Side-chain changes in a minibinder against a bacterial STAS/SEC14 domain-containing protein

Target, a bacterial STAS/SEC14 domain-containing protein: MKEYKLEIKQIGDYLYAYYEAEKDSVALSNELWGKISSTMSSCNLSKLLVVENIKINPGSVLDVYNIVNAVIKLDFRGKAIAFVDLIEDHYSSNKFGETLAVNLGVNGKIFKTIEEAEEWLKTQL

Starting binder: STEEQLLRVADLRLSVAIADATLRYLRAKIDSGVGTKQTHKDFKQFLRRRAELVAQLAEAEAAV

Predicted complex (target, then binder):
Amino acid sequence: MKEYKLEIKQIGDYLYAYYEAEKDSVALSNELWGKISSTMSSCNLSKLLVVENIKINPGSVLDVYNIVNAVIKLDFRGKAIAFVDLIEDHYSSNKFGETLAVNLGVNGKIFKTIEEAEEWLKTQL
Amino acid sequence: STEEQLLRVADLRLSVAIADATLRYLRAKIDSGVGTKQTHKDFKQFLRRRAELVAQLAEAEAAV
């Protein structure tokens, strides 16, 4: 069974979620984002900062498509979601995921640093 | 059940919408001249995937 670490805590008016794993997958993403979604609802928060540290990112358009298809069903519309990937090589794949999310009406944006993400979240209502 | 059929229709509609967004992304790369051989291969594959999803959606809608 694939192992991961997930830390979720509230920081002021946003939820902070950090997760790490060896390799991404549809099943892993569904489980991680499912827990994040449940915590957002429990805390009645509308802002989210996700920090991802997964060594092996999906390498294909199809893999990203499959992950987005699973995660979008959790319905993050109406939330502001900032995403930071600690592994720079993943930027292109993350940018594609951002494009899909925006096209589906999700207010999501990727950032290279936590500081930039936090600044953007301050501008969100 | 009818409820299960409606959920399947909703799931298929979402899958088609995501495939459409994927095709728009790939088309933009091709049109701007930054597409690779893999980009063109992905575009053709997603045209087929979309057609398959649309057919499944039509069948699911007919069953409701």

Every structure and every effect on binding described here is computed by a predictive model, and none is measured.

1. The starting binder is the first reference, the best design so far, on which mutations are made and judged. Y25V changes a helix 1 residue lying against target F96, and F46Y a helix 2 residue touching target V61, L62 and Y65. The pair is far inferior by the score. No reliable binding pose emerges, so contacts cannot show which mutation is responsible.

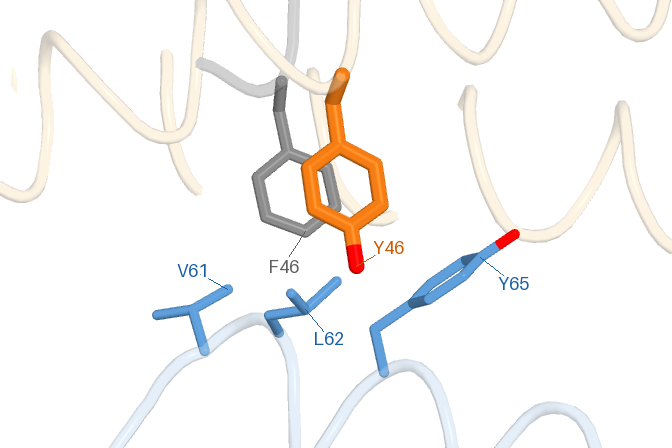
Binder F46Y beside target V61, L62 and Y65, with the old side chain gray, the new one orange and target residues blue. Throughout, dashed lines are the polar contacts of just the one model drawn; the text goes by what most predictions agree on, which may be fewer bonds.

2. A21M lengthens a side chain that touches target N103, while R49A shortens one resting on target Y65. The variant underperforms badly in silico. The model cannot place it with confidence; crowding near target N103 and lost cover over Y65 are both possible causes.

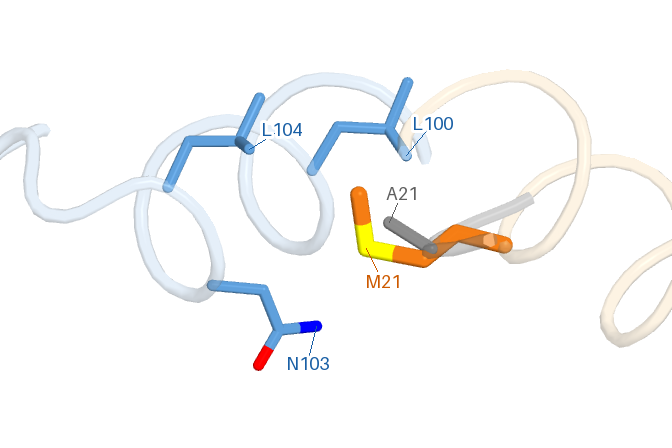
Binder A21M with target L100, N103 and L104.

3. I18L alters a helix 1 residue seated among target Y65, V68, N69 and L104. This binder is predicted to bind much more tightly and becomes the reference. L18 keeps those partners and adds target L100, while binder A19 now meets target Y65 and binder R49 reaches target L62. Leucine has isoleucine's size but branches farther from the backbone, which probably fits this largely hydrophobic pocket better.

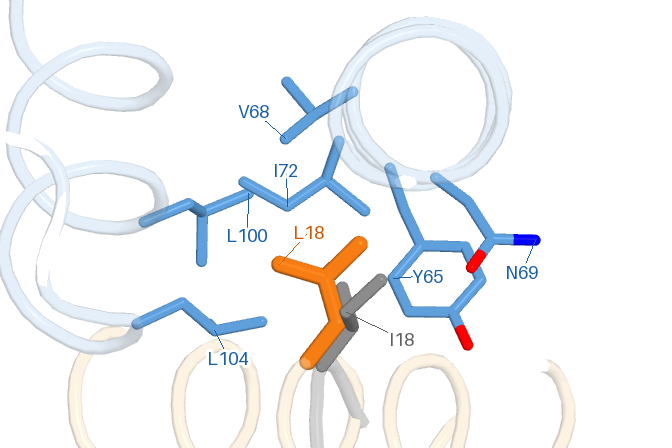
Binder I18L among target Y65, V68, N69, I72, L100 and L104.

4. S15V replaces a serine that hydrogen-bonds to target N69 and, through its backbone, to target Y65. F46W enlarges the ring lying on target V61, L62 and Y65. Together they are computed to be strongly unfavorable. W46 keeps the same partners, but V15 loses the bond to N69 and binder L18 leaves target V68. The added bulk may disturb the seating of helix 1, despite a new salt bridge from binder D11 to target K73.

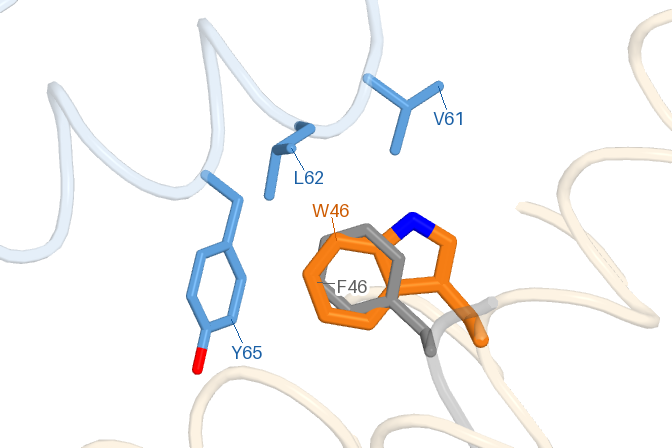
Binder F46W against target V61, L62 and Y65.

5. This step combines A19L, A21W and Q45V. Binder A19 touches target Y65, A21 touches target N103, and Q45 only grazes target L62. The result is inferior by the score. L19 and W21 keep their partners without adding any, and V45 has no consistent contact. Binder R24 loses its hydrogen bond to target N103 and binder D42 leaves target V61, suggesting that the larger side chains displace nearby contacts.

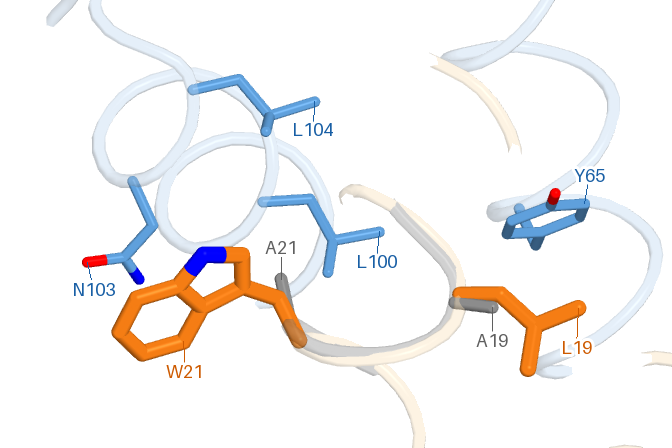
Binder A21W and A19L near target Y65, L100, N103 and L104.

6. S15F and D42Y put aromatic rings in place of the serine bonded to target Y65 and N69 and the helix 2 aspartate touching target V61. Predicted binding is much weaker. F15 leans on N69 without the serine's hydrogen bonds, while Y42 bonds to target S60 and touches target L62. Binder A19, F46 and R49 each lose a partner, so the rings may be accommodated at their neighbors' expense.

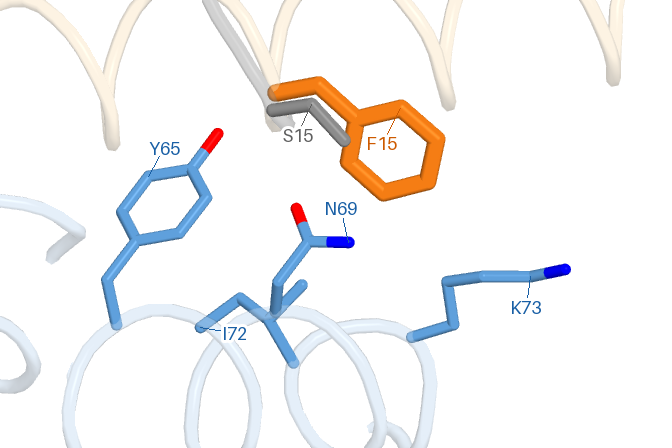
Binder S15F with target Y65, N69, I72 and K73.

7. T22L changes a threonine in light contact with target V61, Y65, F96 and L100, and Y25F removes the hydroxyl from the ring lying on target F96. In silico, the pair underperforms by a wide margin. L22 sits more fully against V61, Y65 and F96, and F25 stays on F96, but binder L26 loses target V61. Leucine may be too large here, though the missing hydroxyl could also matter.

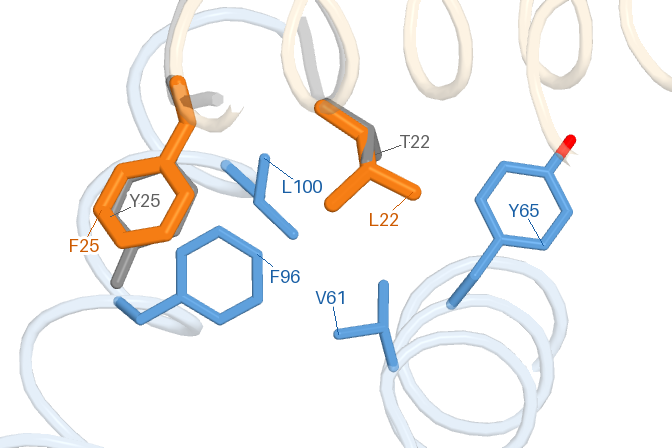
Binder T22L and Y25F beside target V61, Y65, F96 and L100.

8. S15M alone replaces the serine that hydrogen-bonds to target Y65 and N69. By the score it is about level with the reference, which stays unchanged. M15 retains the backbone bond to Y65 and gives up the bond to N69, while binder L14 gains contact with target I72 and L104. The N69 bond thus appears dispensable, perhaps because nearby packing compensates.

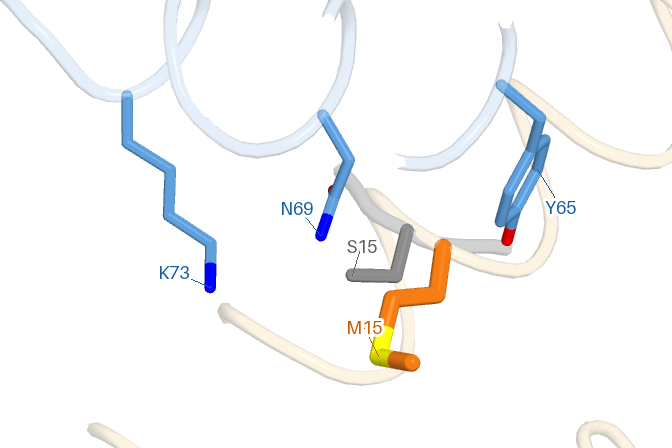
Binder S15M near target Y65, N69 and K73.

9. D11Q removes the charge from a residue touching target K73, and T22L again replaces the threonine that skims target V61, Y65, F96 and L100. The combination is computed to be very unfavorable. Q11 stays on K73 and L22 presses against V61, Y65 and F96, but binder R24 loses its bond to target N103 and binder R49 leaves target L62. As in step 7, crowding by leucine is plausible, although neither step isolates it.

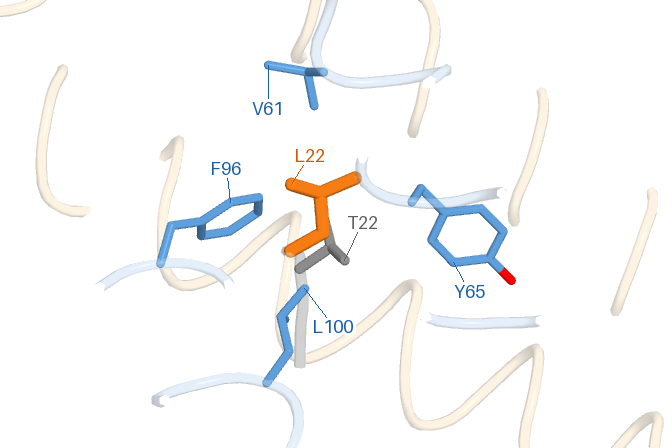
Binder T22L among target V61, Y65, F96 and L100.

10. L18A trims the leucine held by target Y65, V68, N69, L100 and L104, while T22V makes the lightly engaged threonine nonpolar. The variant is predicted to bind much more weakly. A18 reaches only Y65 and L104, V22 contacts target Y65 and L100, and binder A21 and R24 both lose target N103. An underfilled pocket is a likely cause, with the valine's share unknown.

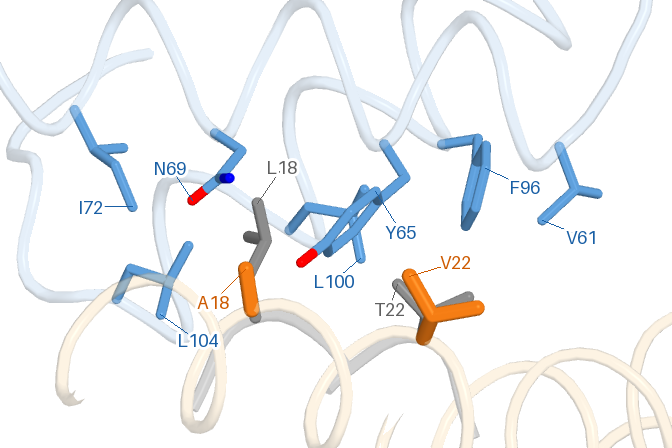
Binder L18A and T22V with target V61, Y65, N69, F96, L100 and L104.

11. S15P, L18R and D42L change, respectively, the serine bonded to target Y65 and N69, the pocket leucine, and the aspartate on target V61. By the score, this design is far inferior. Its pose is too uncertain to read contacts from. Proline tends to disrupt a helix from within, and arginine is costly to bury, so either could contribute.

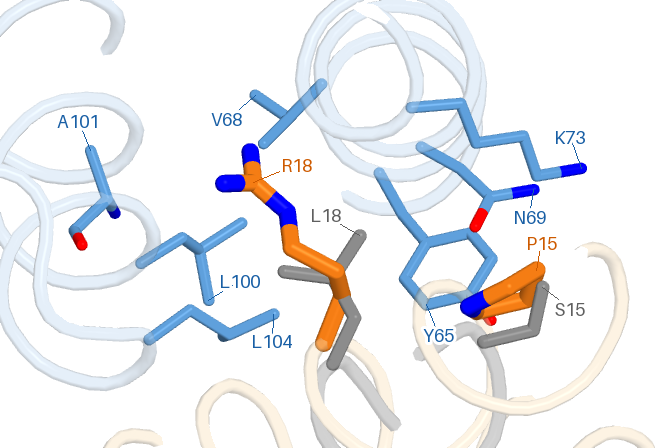
Binder L18R and S15P, laid onto the reference pose, with target Y65, V68, N69, K73, L100 and L104.

12. L18F puts a ring in place of the pocket leucine, R24Q replaces the arginine bonded to target N103, and Y25Q replaces the tyrosine on target F96. The set underperforms severely in silico, and no dependable complex is predicted. Phenylalanine may overfill the pocket. The variant of step 1 also lacks both a ring at position 25 and a reliable pose, which hints that this ring matters.

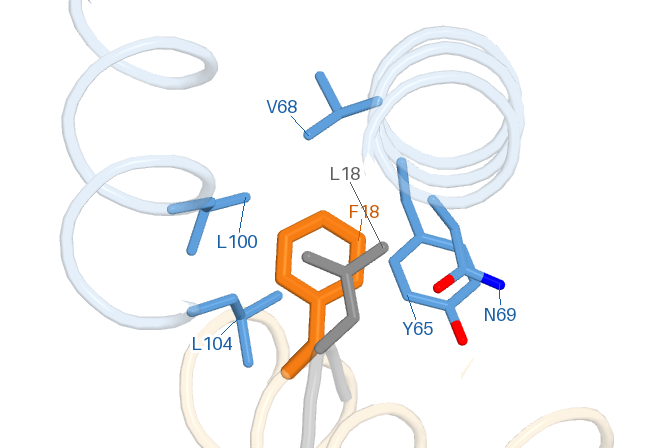
Binder L18F with target Y65, V68, N69, L100 and L104.

13. A19M extends the alanine on target Y65, and F46E puts an acid where a ring covers target V61, L62 and Y65. The model predicts much weaker binding. M19 still touches Y65, but E46 merely brushes L62. Exchanging a broad nonpolar surface for a charge probably leaves this hydrophobic patch poorly covered, though methionine may add to the cost.

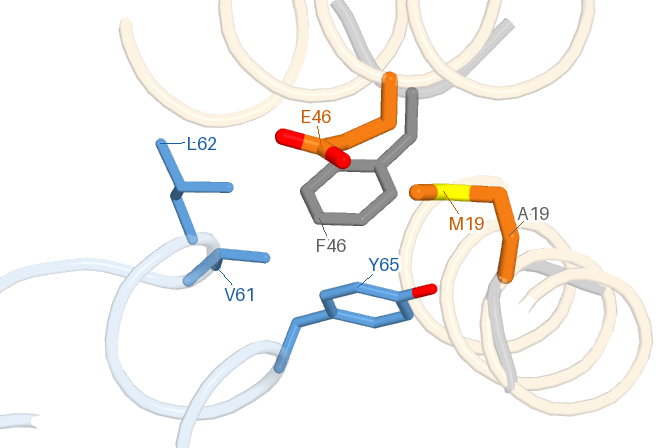
Binder F46E and A19M beside target V61, L62 and Y65.

14. A10R changes a helix 1 alanine with no consistent target contact, and A21V modestly enlarges the one touching target N103. The pair outperforms the reference in silico, and both mutations are carried forward with I18L. R10 hydrogen-bonds to the backbone of target K73, and V21 touches target L100 as well as N103. Either addition might explain the gain, which comes even though binder R24 loses target N103 and binder R49 loses target L62.

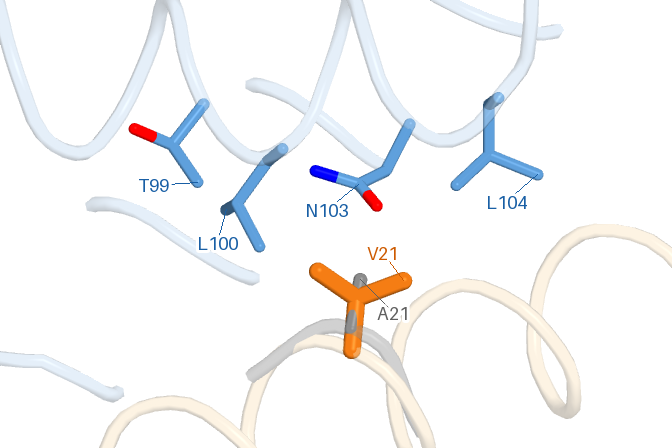
Binder A21V near target T99, L100, N103 and L104.

15. E3P replaces a glutamate near the binder's N terminus that makes no lasting contact with the target. The mutation is computed to be roughly neutral, and the reference stands. P3 is likewise out of contact, although binder F46 loses its touch on target V61. Proline is often tolerated in the first turn of a helix, which may be why so little changes.

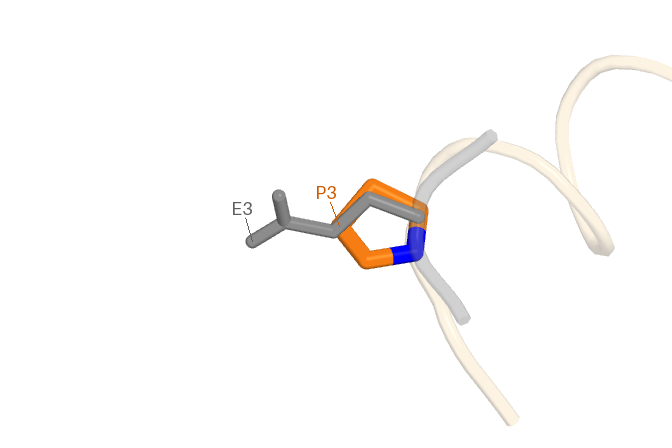
Binder E3P, with no target residue near enough to draw.

16. L18D places an acid in the pocket formed by target Y65, V68, N69, L100 and L104, and L26V shortens a leucine touching target V61. The outcome is far inferior by the score. The binder shifts: D18 touches target L100 and bonds to target N103, while V26 stays on V61. Binder S15 loses its hydrogen bonds and binder D11 leaves target K73. The cost of burying a carboxylate plausibly drives the rearrangement.

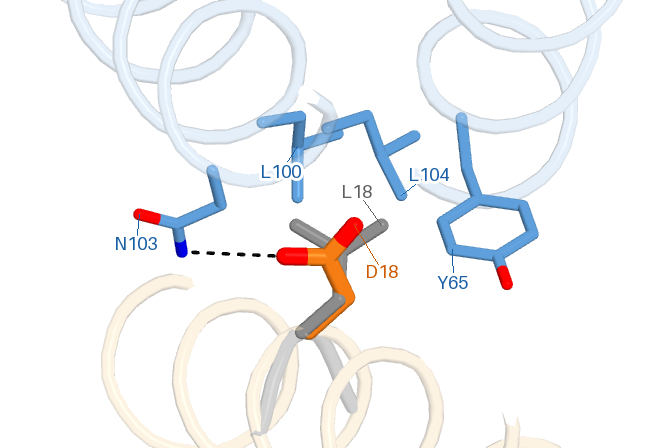
Binder L18D with target Y65, L100, N103 and L104, the reference binder being laid onto the variant's pose.

17. E3P now comes with L14I and R49I. Binder E3 has no regular partner, L14 grazes target K73 and L104, and R49 rests on target Y65. This design is superior by the score and becomes the reference. I14 settles against K73, I49 only skims target L62, and P3 remains out of contact. Since E3P alone is about neutral, the gain more likely involves one or both isoleucines, perhaps through firmer packing at position 14.

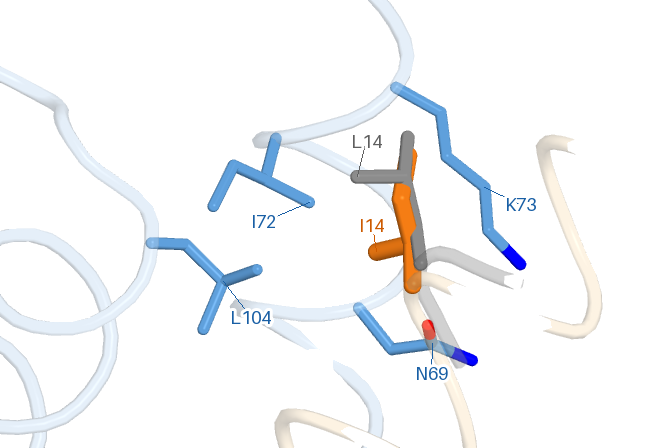
Binder L14I beside target N69, I72, K73 and L104.

The best design overall carries E3P, A10R, L14I, I18L, A21V and R49I. It is predicted to bind much more tightly than the starting binder, and its interface is modelled with confidence.

Final binder: STPEQLLRVRDLRISVALADVTLRYLRAKIDSGVGTKQTHKDFKQFLRIRAELVAQLAEAEAAV

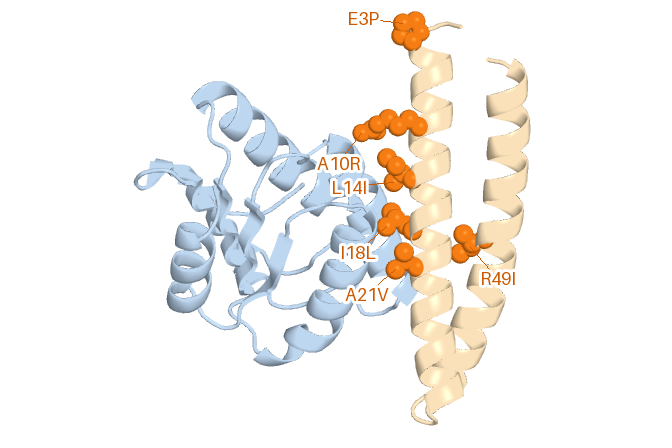
The whole final complex, with the target pale blue, the binder pale orange and the side chains that differ from the start as orange spheres.

The predictions favor a binder that lays helix 1 across the target's helical surface around Y65, F96, L100 and L104, with helix 2 covering target V61 and L62. The clearest preference is for leucine at binder position 18, in the pocket of target Y65, V68, N69, L100 and L104. It is far superior to isoleucine by the score, and every combination placing alanine, phenylalanine, arginine or aspartate there underperforms heavily.

Most other preferences rest on grouped mutations and are less certain. The favored binder keeps F46 on target V61, L62 and Y65, Y25 on target F96, and L26 and D42 on target V61. It has compact side chains close to the pocket: A19 on target Y65, V21 on target L100 and N103, and T22 on target F96. Binder D11 and I14 lie against target K73. At binder position 15, hydrogen-bonding serine and flexible methionine fare about equally.

The predictions argue against charge at binder positions 18 and 46, larger rings at 46, bulky residues at 19, 21 and 22, loss of the tyrosine at 25, and valine, phenylalanine or proline at 15. Extra packing by a larger side chain often comes with lost contacts nearby, so the modelled interface favors modest changes of shape that leave the central leucine and the aromatic side chains seated.